Designing a minibinder against an Algoriphagus PIN domain protein

The target is a predicted nucleic acid-binding protein from Algoriphagus that contains a PIN domain. The site combines hydrophobic side chains from helices, a strand and loops with polar and acidic neighbours.

Target sequence: MVKIFLDTNVILDLLGKREPFYEDAKLFLNLHSNGLARLQIAESSLGNLYYLAFNVYKLEYSEFTLSEFITVCDILSAGKEVIYKSLNSNFKDKEDALQYYTALVNRCDFLITRDKKDFKYADEIPVISPKEFFAN

Starting binder, 89 residues: MSVREKLEEFFKELAKNLNFKSEEEYKEFERLQTSFIQFFIALYRMRDKLSKESFKELIKELVEIARERAYEIANGPPSSPEDFIKALQ

Modelled complex:
């Protein structure tokens, strides 16, 4: 089954229903609900996701909403080797590197992000925005 | 015939074998069709970028998933005799 990795910002678009980005991001939920794809999130990103959701954006009902979102995702582990690869990478943002190498080791088919330039060194998995993924 | 037209024909043929009991079931089937067509076109467009060696096998799985989901929406439990026998155990 196709494995679609969602970066933290796409997840925040979903949890916060942030327009206009929510309109394309929500289509991944339709893929999941119809059994067409599995949605993937890095376990290592959960601390950052908690901080952003509860303290920066202060999303209403974030405990409930995050709990519901986790039920529809696979949570991917990284391990020590992935951490070393991310730290030694050319990525400007090492958190983005950690997401990428977690997706790579877990054999994700796509990495979904609005900020493709932040993933320019990710050359082993297709990196694409929600808008581009669902473009006609 | 274009890829989109072939996919639309697939769902038209599939619908002939379904018994929609409500407008809501039909709307759910239309959402399945829209989601599948969007997803297939995305996969087809990016097929050379995927590291999978068997794109045909991927598509075969997706078509089977879509067919089984359509029967789940309209006709209830899975159509496989083996699944039915398992459900009785």

The binder meets the site mainly through helices 2 and 3. All structures here are modeled, and each verdict on binding is a prediction drawn from them, not a measurement. Every step makes its substitutions in the running best, initially the starting binder.

What does F39L do in helix 2, where the phenylalanine lies among target V2, I4, L31, L36, A37 and F133?

Result: The predicted effect is positive, and F39L is kept. Leucine gives up target I4 and A37 but retains the rest. A smaller hydrophobic side chain may fit this patch more comfortably.

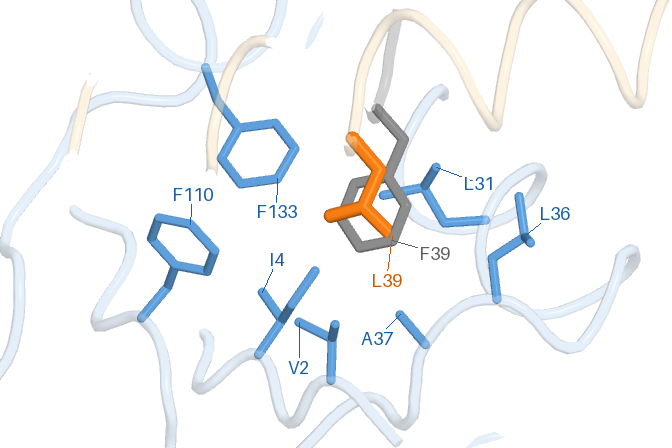
F39L among target V2, L31, L36 and F133, with the old side chain gray, the new one orange and target residues blue. These views use one predicted model apiece and draw its polar contacts as dashes; some don't hold up in repeat predictions, and the text doesn't count them.

How does L32R/Q38R/A42E fare in helix 2, where L32 touches target N34 and L36, Q38 meets target F134, and A42 meets target F133?

Result: The variant is far less likely to bind, by the model, and is dropped. It cannot be reliably placed on the target. Burying charges against hydrophobic residues is probably costly, though no single substitution can be blamed.

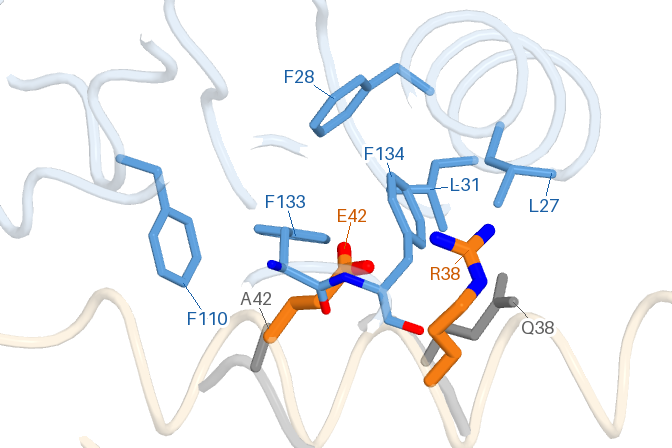
A42E and Q38R laid onto the earlier design's pose, near target L27, F110, F133 and F134.

What about S54R, at a helix 3 serine with no lasting target contact?

Result: S54R is predicted to be beneficial and joins the running best. Arginine forms a salt bridge with target D109 and a hydrogen bond to the backbone of target M1. Its length and positive charge likely recruit partners that serine cannot reach.

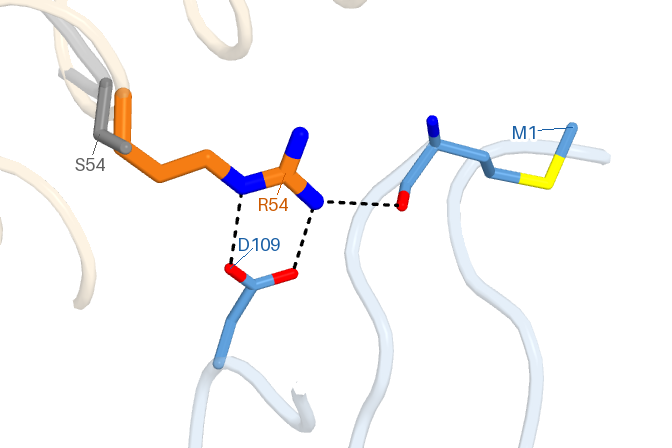
S54R with target M1 and D109.

What follows from R31K/L58A/R69F? Binder R31 in helix 2 and R69 in helix 3 graze target N34, while L58 in helix 3 rests on target V2 and D109.

Result: This variant is inferior by the score. Binder F69 settles against target N34, but A58 hardly reaches target V2, and binder F36 and L39 lose target L36 and L31, respectively. Reduced hydrophobic packing is a plausible cause, though the substitutions are not separated.

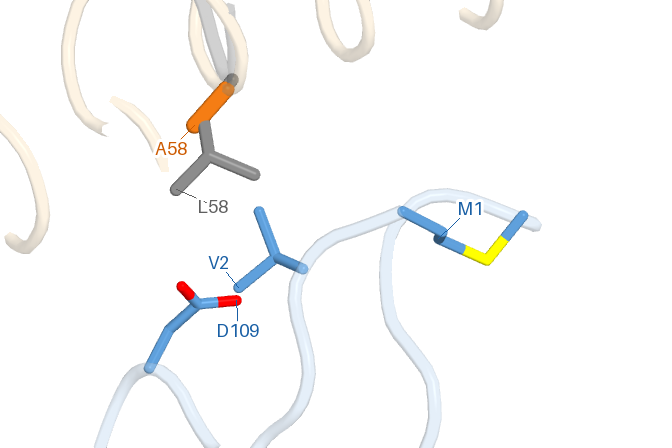
L58A with target M1, V2 and D109.

Does L50I matter, where the helix 2 leucine leans on target P126?

Result: It is predicted to be neutral, so leucine stays. Isoleucine keeps the contact, as might be expected of a similarly sized hydrophobic residue.

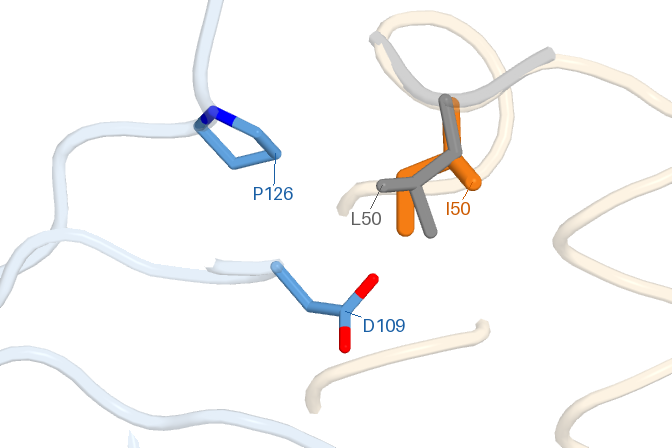
L50I beside target D109 and P126.

What happens when R31T shortens the arginine that skims target N34?

Result: The variant is level by the score and is not kept. Threonine touches target N30, while binder L39 loses target L31, changes that may offset each other.

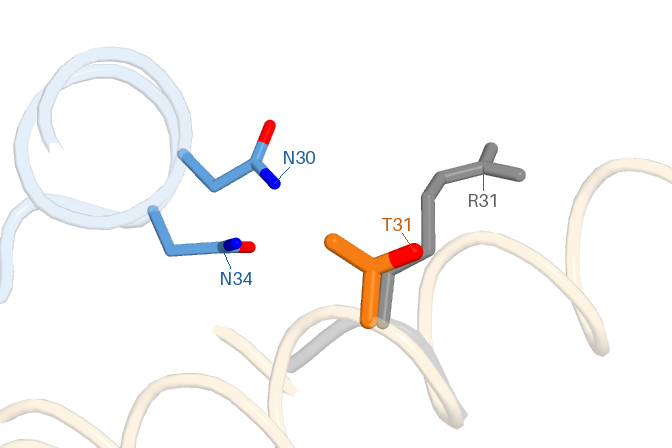
R31T near target N30 and N34.

How does L58M affect the leucine's place against target V2 and D109?

Result: The predicted effect is negligible, and L58 remains. Methionine reaches the same partners, suggesting that either sizeable hydrophobic side chain serves.

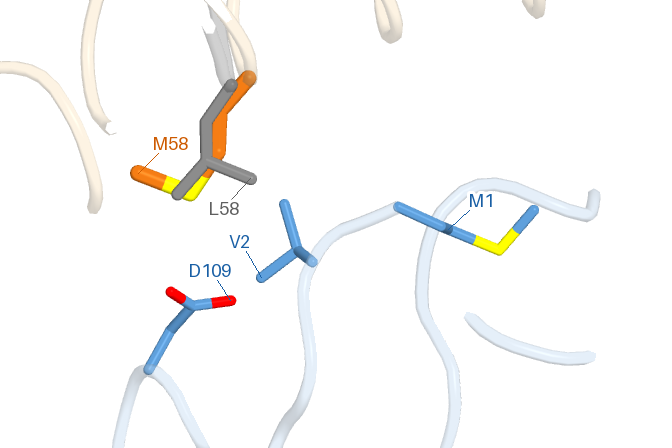
L58M with target M1, V2 and D109.

What does K49Q do to the helix 2 lysine lying against target P126?

Result: The variant is about as likely to bind, by the model, and is set aside. Glutamine still meets the proline, so the charge seems dispensable. Elsewhere, binder S35 gains a hydrogen bond to target N34, and binder F36 loses target L36.

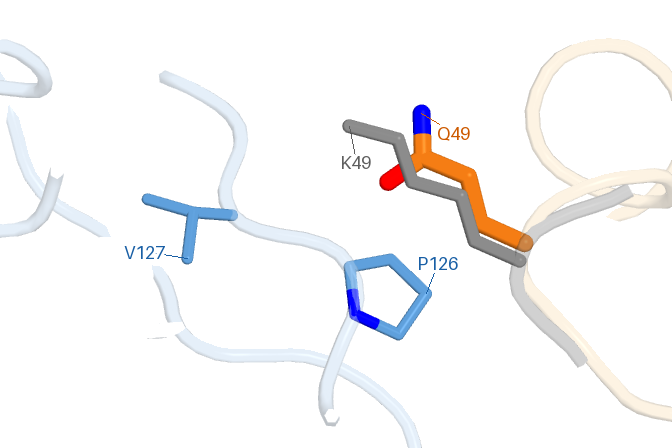
K49Q beside target P126 and V127.

How does L43D/K49R/L50Y play out in helix 2, where L43 sits on target F110 and both K49 and L50 touch target P126?

Result: The predicted effect is negative, and the running best stands. Binder R49 adds a hydrogen bond to the backbone of target D123, but Y50 only brushes target D109 and F110, and D43 sets a charge against target F110. Binder L32 and L62 also lose target L36. An aspartate stripped of water beside an aromatic ring is a likely liability, though it is not tested alone.

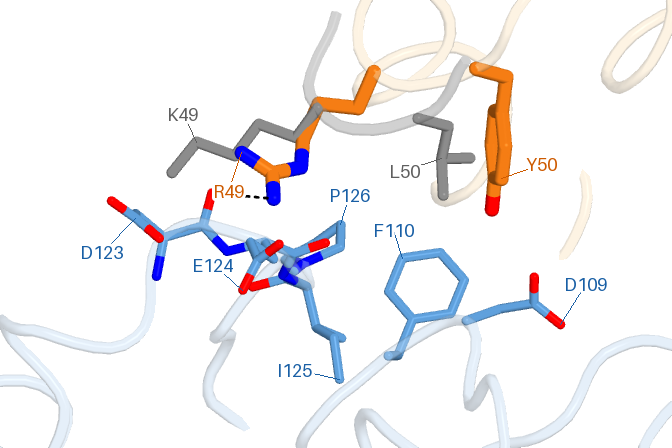
K49R and L50Y near target D109, F110, D123 and P126.

What comes of Q38M, where the glutamine rests on target F134?

Result: It is predicted to be neutral and is not carried forward. Methionine also reaches target L27, and hydrogen bonds to target N34 appear elsewhere. However, binder M46 and L50 lose target P126 and binder F36 loses target L36, perhaps cancelling the gains.

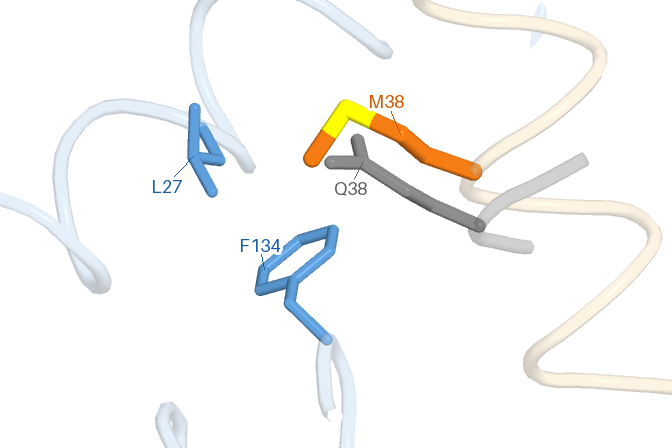
Q38M with target L27 and F134.

What is the effect of R31S/M46N/I65L? In helix 2, R31 grazes target N34 and M46 covers target F110, P126 and I128; in helix 3, I65 meets target M1 and L36.

Result: The variant is superior by the score, and all three substitutions enter the running best. Binder S31 hydrogen-bonds to target N34, including through backbone, and binder S35 now bonds to that asparagine and touches target L31. Binder N46 loses target I128, and L65 retains only target M1. A closer polar fit around target N34 may outweigh those losses, but the credit belongs to the set.

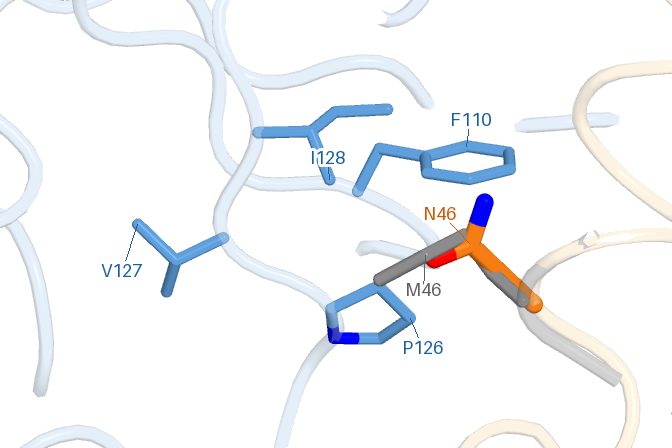
M46N near target F110, P126 and I128.

What does A42Q change, where the small alanine faces target F133?

Result: The predicted effect is neutral, so alanine stays. Glutamine adds contact with target F110 and bonds to the backbone of target E132 and F133. Meanwhile, binder R4 and R45 lose hydrogen bonds to target N136 and A135, respectively, which looks like an even trade.

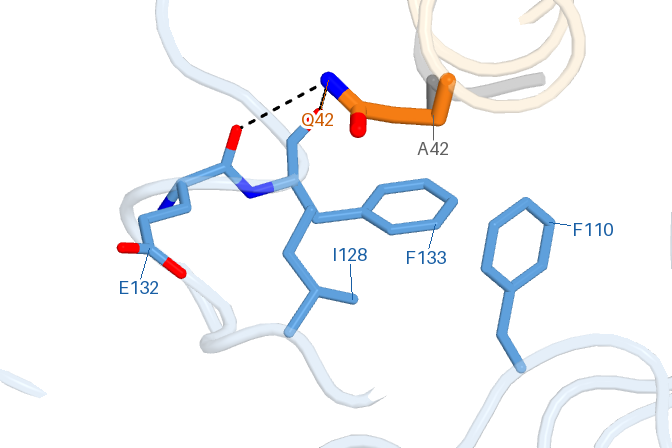
A42Q with target F110, I128, E132 and F133.

And R69Q, at the helix 3 arginine that lightly touches target S33 and N34?

Result: By the model, binding is about as likely as before, and R69 is retained. Glutamine lies against target N34 and G35, and binder L65 reaches target L36. The added contacts do not explain the unchanged outcome.

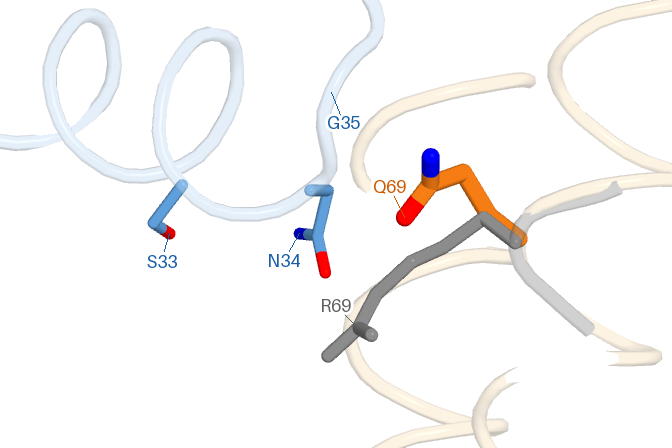
R69Q near target S33, N34 and G35.

Does E28Q matter, removing the charge of a helix 2 glutamate that just reaches target N34?

Result: It is comparable by the score and is not adopted. Glutamine is equally marginal, probably too peripheral to count.

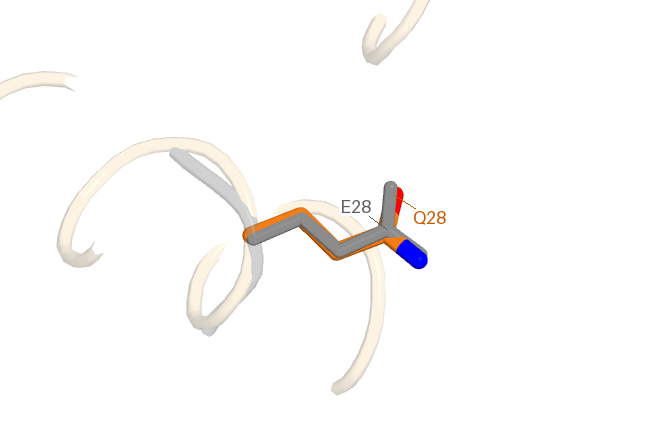
E28Q, with no target residue close enough to draw.

How does S31N fare, replacing the serine that hydrogen-bonds to target N34?

Result: The substitution is predicted to be neutral, and serine stays. Asparagine keeps a hydrogen bond to target N34, though the backbone bond and some packing by binder S35 and L39 disappear. Serine's exact arrangement therefore seems inessential.

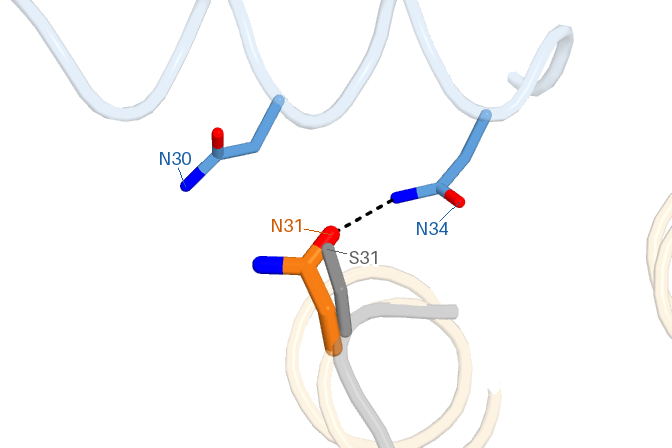
S31N beside target N30 and N34.

What happens when K49A trims the lysine beside target P126 to a methyl group?

Result: The predicted effect is negligible, and K49 remains. Even alanine touches the proline, suggesting that the lysine's outer end contributes little.

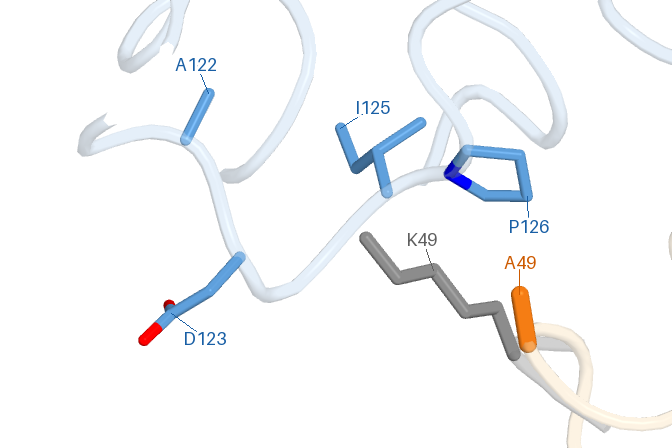
K49A near target A122, D123, I125 and P126.

What about E28D, which shortens the glutamate at the fringe of target N34?

Result: This step is about even by the score and leaves the running best unchanged. Aspartate makes the same faint contact, again consistent with a peripheral position.

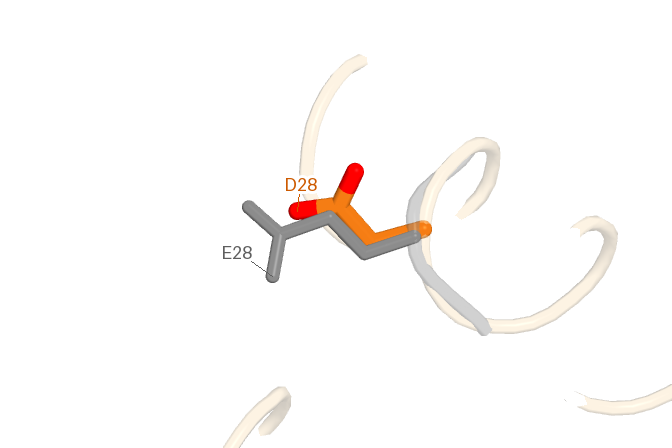
E28D, with no target residue near enough to show.

The overall best design carries R31S/F39L/M46N/S54R/I65L. It is far more likely to bind than the start, by the model, and its interface is predicted with confidence.

Final binder: MSVREKLEEFFKELAKNLNFKSEEEYKEFESLQTSFIQLFIALYRNRDKLSKERFKELIKELVELARERAYEIANGPPSSPEDFIKALQ

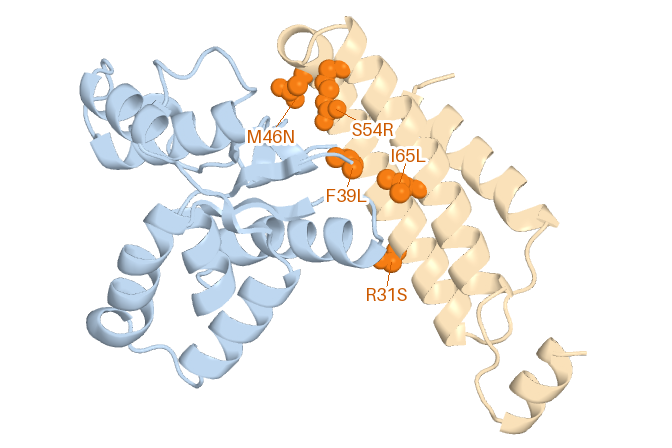
The final complex, with the target pale blue, the binder pale orange and side chains that differ from the start as orange spheres.

The predictions favor a hydrophobic centre, with binder leucines at 32, 39, 43, 58 and 62 covering target V2, L31, L36, F110 and F133. Leucine is preferred to phenylalanine at binder position 39, and methionine also serves at 58. Around this centre they favor matched polar groups: binder R54 for target D109, binder R45 for the backbone of target A135 and N136, and small hydrogen-bonding residues at binder 31 and 35 for target N34. The gain with binder S31 is seen only alongside N46 and L65.

Binder positions 28, 38, 42, 49, 50 and 69 tolerate the single substitutions tried, without predicted benefit even when contacts are added. On the evidence of combined substitutions only, the predictions favor avoiding charges at binder positions 32, 38, 42 and 43, which face hydrophobic target residues, and avoiding a side chain as small as alanine at 58.